User: How can a nanobody grip a site that mixes greasy side chains, charged groups and strand backbone? My target is a DUF551 domain-containing protein from Devosia sp. MC521.

Target: MTDLRDIERLVNSADQWEPPTEAELAAAPLLEGWALIKDADDEDDLPVVMGIITGHPIVPDGTIHFGAECFAMDPDWTWIMTMARLYRLGEPIWANPGEVYGNDD

Starting nanobody: QVQLQESGGGLVQAGGSLRLSCAASGRTEIIDFMGWFRQAPGKEREFVAAVNKSSGTPYYADSVKGRFTISRDNAKNTVFLQMNSLKPEDTAVYYCAGIYATLIGGVIFLTFYWGKGTQVTVSS

In silico complex, binder last:
């Protein structure tokens, strides 16, 4: 189980899809403080994205939102495609280095 | 590698209270957050509450703020969810989660370890 393999898969898959247009990006909900989610017991599942959402058609702004399975991500991390919808990405969770925990290999 | 065991679920009347517990065992040193998610029939699993294991900072979904309180006992690797003013819409299976955060290639991954769940049913 390697998180790097999942990142490489998502970014490589972006080349297989038409990139979103400027209009599609402008209409897409924004996830701030985002992270990729994995289930420890299911290493082969596509990751899910989570974040604080703005501009979702149903979910109120400021909600901690979990999206659907992700299948392509911008190499510059400005957007991510999921089975449900396109999201714009703001700053990732724990962009402040003093609050990051975990195994940083 | 991390095992989670929930307890405290059950049937309660609206307006009542329950306290859920979740004990973590195994490689608990890797867990950065512990928390609670819930899933009602036919609905997606949703975030309820979490606590940063190191700092004790709690986080809540808007739907439960003011009614639910998460707390921890780090010496026992246990978190609690005190649920007050329960409503029928709180009926769900409640899952404990242990969350391991890693920074890989500049991306934060949250690896979730899930418990088996405990049923909470709130009758009117």
């Amino acid at each position: 189980m390697t998180d790097l393999r999942d990142i490489e898969r998502l970014v490589n898959s972006a080349d297989q899809w038409e990139p979103p247009t400027e209009a599609e990006l402008a209409a897409a909900p924004l996830l701030e403080g985002w992270a990729l989610i994995k289930d420890a017991d299911d290493e082969d599942d596509l990751p899910v994205v989570m974040g604080i959402i703005t501009g979702h058609p149903i979910v109120p702004d400021g909600t901690i939102h979990f999206g659907a399975e992700c299948f392509a991500m911008d190499p510059d991390w400005t957007w991510i495609m999921t089975m449900a919808r396109l999201y714009r990405l703001g700053e990732p969770i724990w962009a402040n280095p003093g609050e990051v925990y975990g195994n940083d290999d | 590698q991390v095992q989670l065991q929930e307890s405290g679920g059950g049937l309660v009347q609206a307006g009542g209270s329950l306290r859920l517990s979740c004990a973590a065992s195994g490689r608990t040193e890797i867990i950065d957050f512990m928390g609670w998610f819930r899933q009602a029939p036919g609905k997606e699993r949703e975030f309820v509450a979490a606590v940063n294991k190191s700092s004790g900072t709690p986080y809540y979904a808007d739907s439960v703020k003011g009614r639910f309180t998460i707390s921890r006992d780090n010496a026992k690797n246990t978190v609690f969810l005190q649920m007050n003013s329960l409503k029928p819409e709180d009926t769900a299976v409640y899952y404990c989660a242990g969350i391991y955060a890693t920074l890989i290639g500049g991306v934060i991954f949250l690896t979730f370890y899930w418990g088996k769940g405990t049923q909470v049913t709130v009758s009117s």

Expert: It has to cover nonpolar surface without stranding polar groups away from water. All structures and binding effects here are predicted, not measured. Numbering is sequential along each chain, not by an antibody scheme. Each mutant is compared with the reference, the best design so far.

User: Would ordering D to H at position 32, S to G at 54 and V to N at 107 give me a better binder?

Expert: The starting nanobody has no reliable placement on the target, so its contacts are unknown. No, the prediction is worse. This mutant cannot be placed either, leaving the cause unclear.

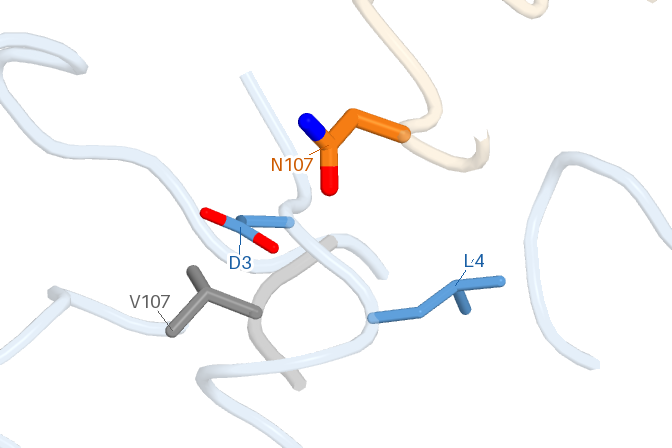
V to N at position 107 near target D3 and L4, old binder overlaid on the new pose, with the old side chain gray, the new orange and target residues blue. Here and below, any dashes link polar atoms that lie close in one sampled model; only those that persist from model to model count as bonds in the text.

User: Should V to T at position 107 be avoided?

Expert: This CDR3 valine has no known partners. Yes, predicted binding drops, with no trustworthy pose to explain why.

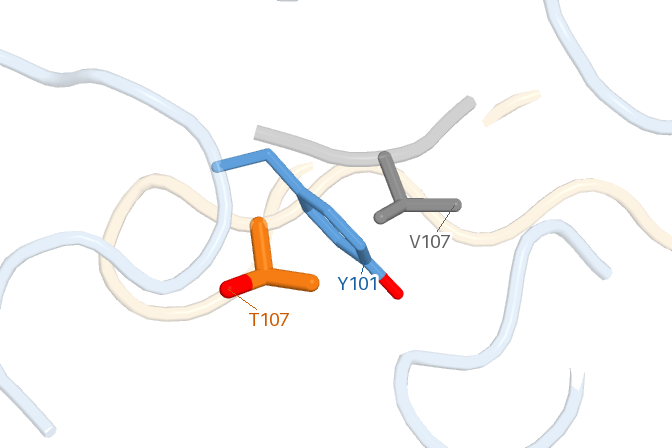
V to T at position 107 near target Y101, old binder overlaid on the new pose.

User: Will E to Y at position 29 let the binder engage more strongly?

Expert: The contacts of E29, in CDR1, are unknown too. No, it is predicted to engage less strongly, and placement stays uncertain.

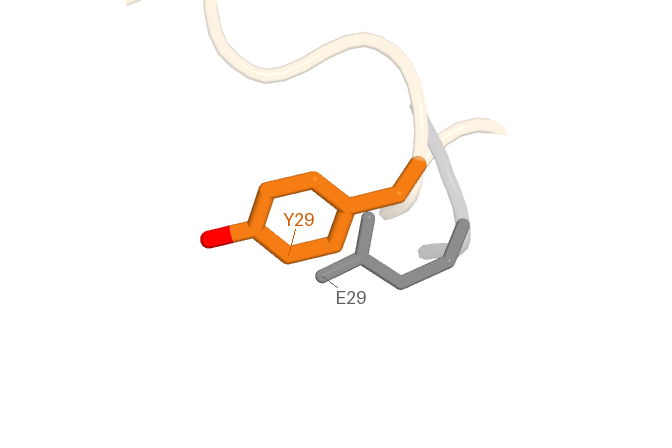
E to Y at position 29, with no target residue close enough to draw.

User: Would D to E at position 32, F to I at 109 and F to W at 112 make a better binder?

Expert: These CDR1 and CDR3 residues have no assignable contacts. No, a worse one is predicted, again without a dependable pose.

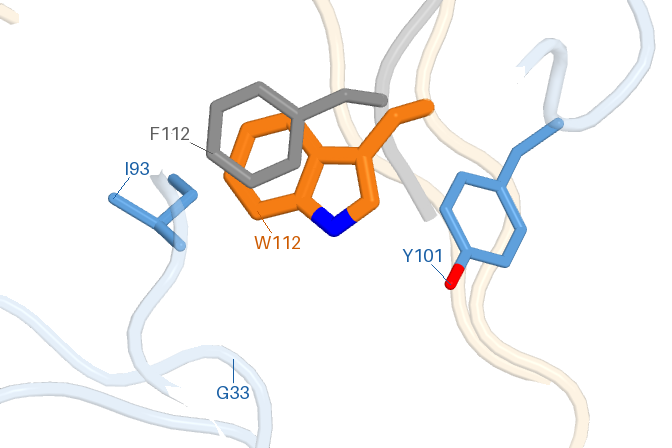
F to W at position 112 near target G33, I93 and Y101, old binder overlaid on the new pose.

User: Should I avoid I to T at position 108?

Expert: I108 sits in CDR3, partners unknown. No, this boosts predicted binding and becomes the reference. A pose emerges: T108 rests against target A35 and I93, pairs backbones with L36 and hydrogen-bonds to the backbone of I93. A smaller side chain may let CDR3 settle alongside the target strand.

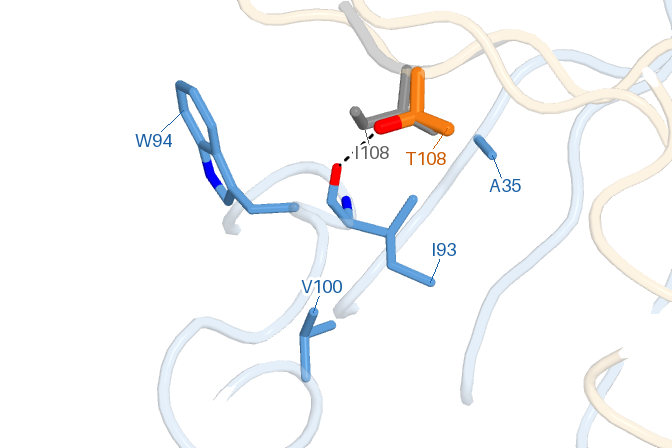
I to T at position 108, with target A35, I93, W94 and V100.

User: Will S to Y at position 55 strengthen engagement?

Expert: S55, in CDR2, makes no lasting contact. No, predicted binding is about the same, and serine stays. Tyrosine finds no steady partner either.

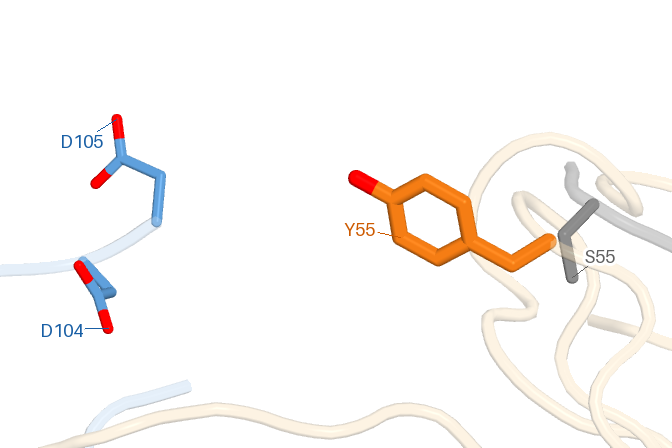
S to Y at position 55, with target D104 and D105.

User: Would ordering L to Y at position 103, L to F at 110 and T to D at 111 improve my binder?

Expert: In CDR3, L103 grazes target I93 and W94, and T111 meets target A40. L110 lies against target A35 and I37, pairing backbones with L36 and K38. No, the prediction is far worse, and reliable placement is lost. Crowding or added charge along the strand could be responsible.

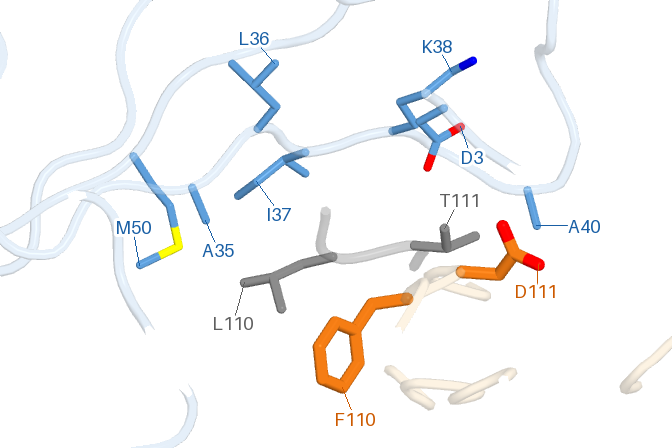
L to F at position 110 and T to D at 111, overlaid on the earlier pose, with target A35, I37 and A40.

User: Should Y to F at position 59, L to I at 110 and F to I at 112 be avoided?

Expert: Y59, in CDR2, has no steady partner. L110 holds the strand, while F112 touches target I37 and pairs backbones with K38 and A40. Yes, predicted binding drops sharply, leaving no convincing pose. Branching near the backbone may fit poorly here, though no replacement is isolated.

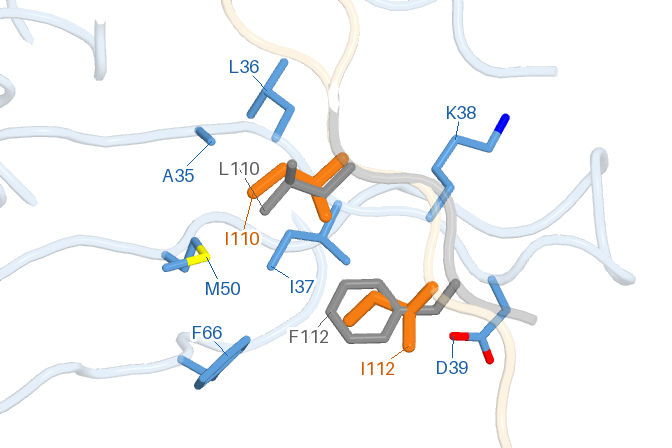
L to I at position 110 and F to I at 112, with target A35 through D39, M50 and F66.

User: Will Y to R at position 100 make it engage more strongly?

Expert: Binder Y100, in CDR3, has no persistent target contact. Yes, stronger binding is predicted, and this becomes the reference. Arginine has none either, but binder F33 and T108 now reach target W94, suggesting an indirect effect on loop shape.

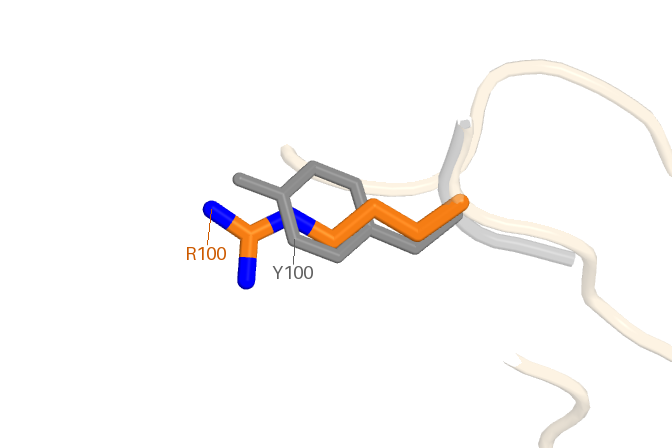
Y to R at position 100, with no target residue close enough to draw.

User: Would V to I at position 107, F to L at 109 and F to M at 112 give me a better binder?

Expert: V107 touches target I7, W34, L36 and W77; F109 meets target D3, D6, I7, L36 and K38; F112 covers target I37 and F66. Yes, a better one is predicted, and all three carry forward.

I107 trades target I7 for M73, and L109 trades target D6 for I37. M112 loses target F66 but keeps I37 and its backbone bonds, while binder T102 loses a hydrogen bond to target D3. Nonaromatic hydrophobic chains may fit the strand better, but the credit belongs to the set.

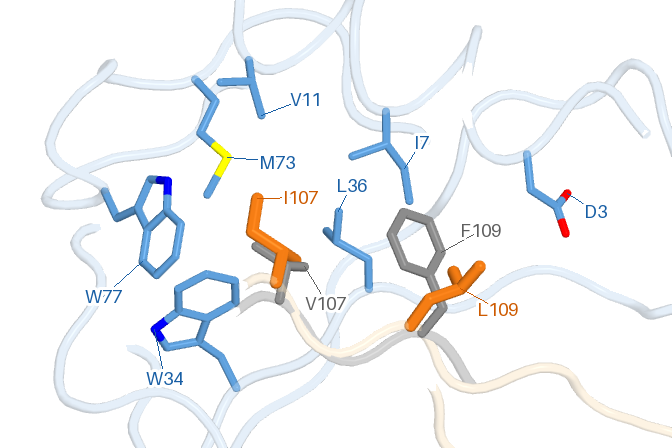
F to L at position 109 and V to I at 107, with target I7, W34, L36, M73 and W77.

User: Should S to R at position 54 be avoided?

Expert: S54, in CDR2, has no regular partner. Not necessarily; it is predicted to be neutral, and the reference stands. Arginine likewise gains no lasting contact.

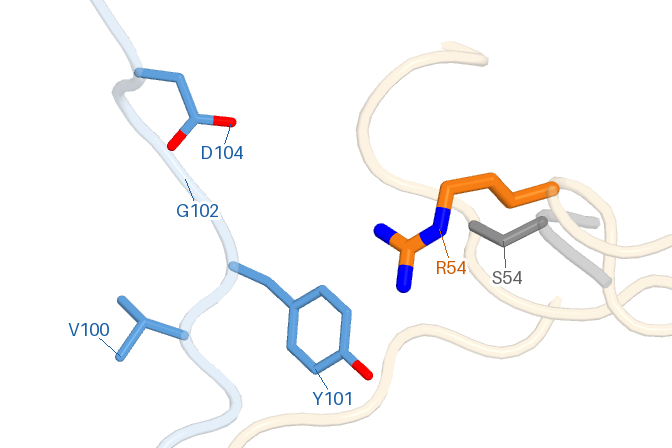
S to R at position 54, with target V100, Y101, G102 and D104.

User: Will S to I at position 54, M to Q at 112 and Y to W at 113 tighten the grip?

Expert: S54 is unengaged, M112 lies against target I37, and Y113 touches target A40. No, predicted binding is far weaker. The pose shifts, although those contacts persist, Q112 adds a hydrogen bond to target D39, and I54 stays unengaged. A polar amide beside target I37 may be costly, but the contacts do not clearly explain the loss.

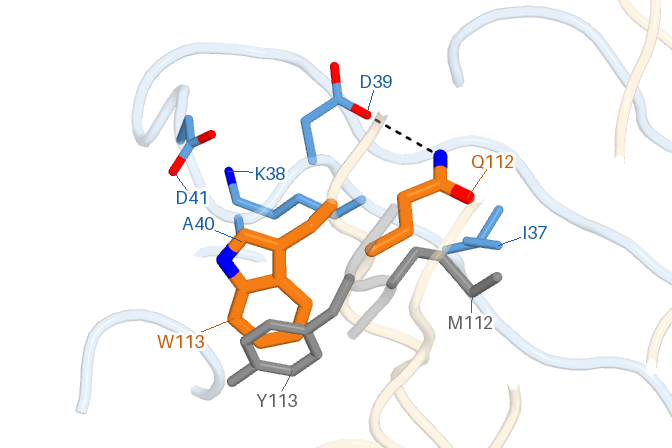
M to Q at position 112 and Y to W at 113, with target I37 through D41.

User: Would ordering E to T at position 29, G to L at 105 and T to V at 108 improve on the reference?

Expert: E29 has no steady partner, G105 brushes target W77, and T108 contacts target A35, I93 and W94. Yes, the prediction is better, making this the reference. L105 reaches L4, I7 and E8 on the target helix, V108 keeps threonine's packing and backbone pairing, and T29 remains unengaged. Burying more nonpolar surface plausibly helps, though the contributions cannot be separated.

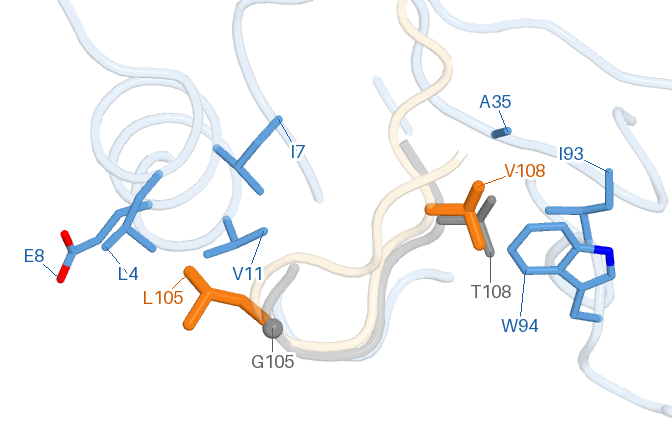
T to V at position 108 and G to L at 105, with target L4, I7, E8, A35, I93 and W94.

User: Should I avoid A to D at position 101, G to Y at 106 and L to H at 110?

Expert: A101 touches target W94, G106 skims target W77, and L110 covers target A35 and I37. Yes, computed binding falls steeply, and the pose becomes unreliable. Polar groups may suit these greasy surfaces poorly, or the loop may need glycine's flexibility.

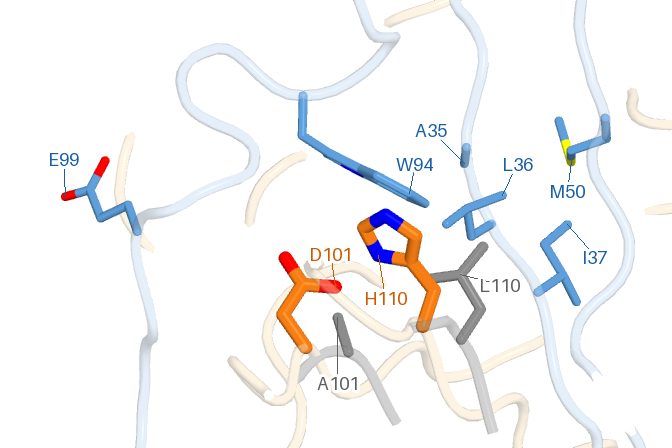
L to H at position 110 and A to D at 101, with target A35, I37, M50 and W94.

User: Will L to P at position 105, L to I at 109 and L to N at 110 strengthen engagement?

Expert: L105 leans on the target helix, L109 meets target D3 and L36 through K38, and L110 holds the strand. No, far weaker binding is predicted, without a credible placement. Proline could distort the loop, and asparagine may sacrifice hydrophobic packing.

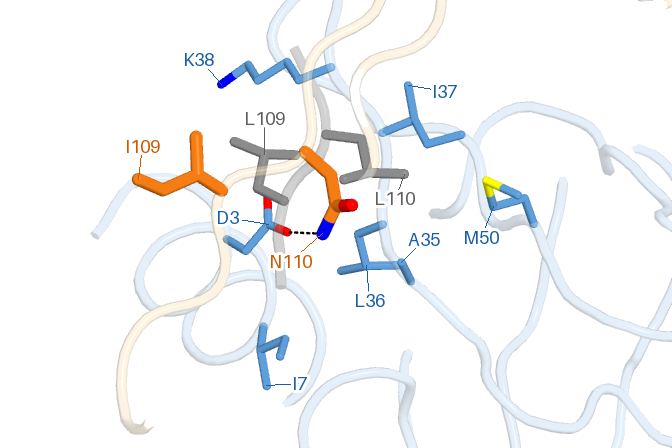
L to N at position 110 and L to I at 109, with target D3, I7 and A35 through K38.

User: Would Y to Q at position 59 give me a better binder?

Expert: In the current reference, Y59 contacts target Y101 and hydrogen-bonds to the backbone of target V100. No, an equivalent one is predicted, so tyrosine stays. Glutamine loses both interactions, suggesting they contribute little.

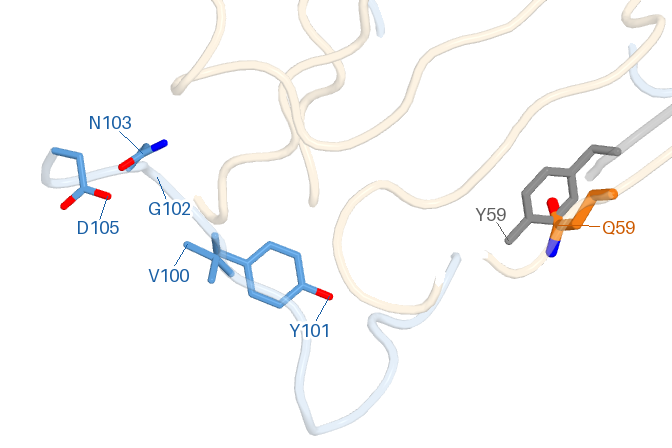
Y to Q at position 59, with target V100, Y101 and G102.

User: Should Y to F at position 59, V to I at 108 and L to T at 110 be avoided?

Expert: Y59 has those same partners, V108 sits against target A35, I93 and W94, and L110 against target A35 and I37. Yes, predicted binding drops greatly, and no dependable pose remains. Isoleucine may crowd its site, while threonine may cover too little of the strand.

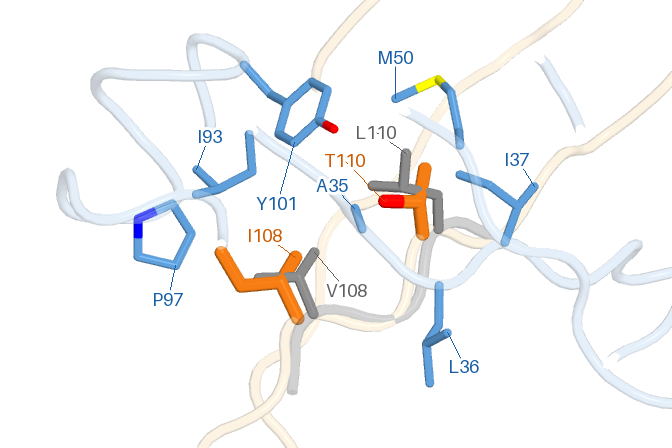
L to T at position 110 and V to I at 108, with target A35, L36, I37 and I93.

User: Which design comes out best overall?

Expert: The one carrying T29, R100, L105, I107, V108, L109 and M112. It is predicted to be far better than the start, with moderate confidence in its interface.

Final nanobody: QVQLQESGGGLVQAGGSLRLSCAASGRTTIIDFMGWFRQAPGKEREFVAAVNKSSGTPYYADSVKGRFTISRDNAKNTVFLQMNSLKPEDTAVYYCAGIRATLILGIVLLTMYWGKGTQVTVSS

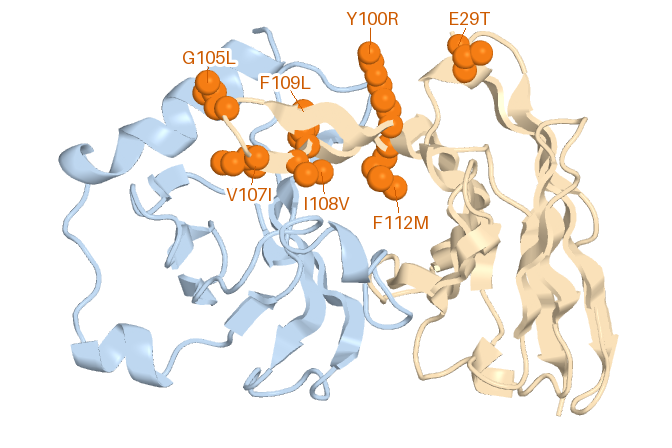
The final complex, target pale blue and binder pale orange, with side chains that differ from the start as orange spheres.

User: What does this target want from a binder?

Expert: The predictions favor a CDR3 whose backbone at 108, 110 and 112 pairs with target L36, K38 and A40, surrounded by mostly nonpolar side chains. Binder I104 and L105 cover the helix, I107 sits by target W34, M73 and W77, and L109 and M112 line the strand. Binder F33 and A101 meet target W94, while framework F37 and F47 cover target F66 and I64.

Position 108 appears to prefer compact valine or threonine over isoleucine. Leucine is the safest choice at 110: every mutant replacing it loses its predicted pose, although each also carries other replacements. The predictions also discourage combinations that put polar side chains at 101, 110 or 112, and show little gain from the single CDR2 replacements at 54, 55 and 59.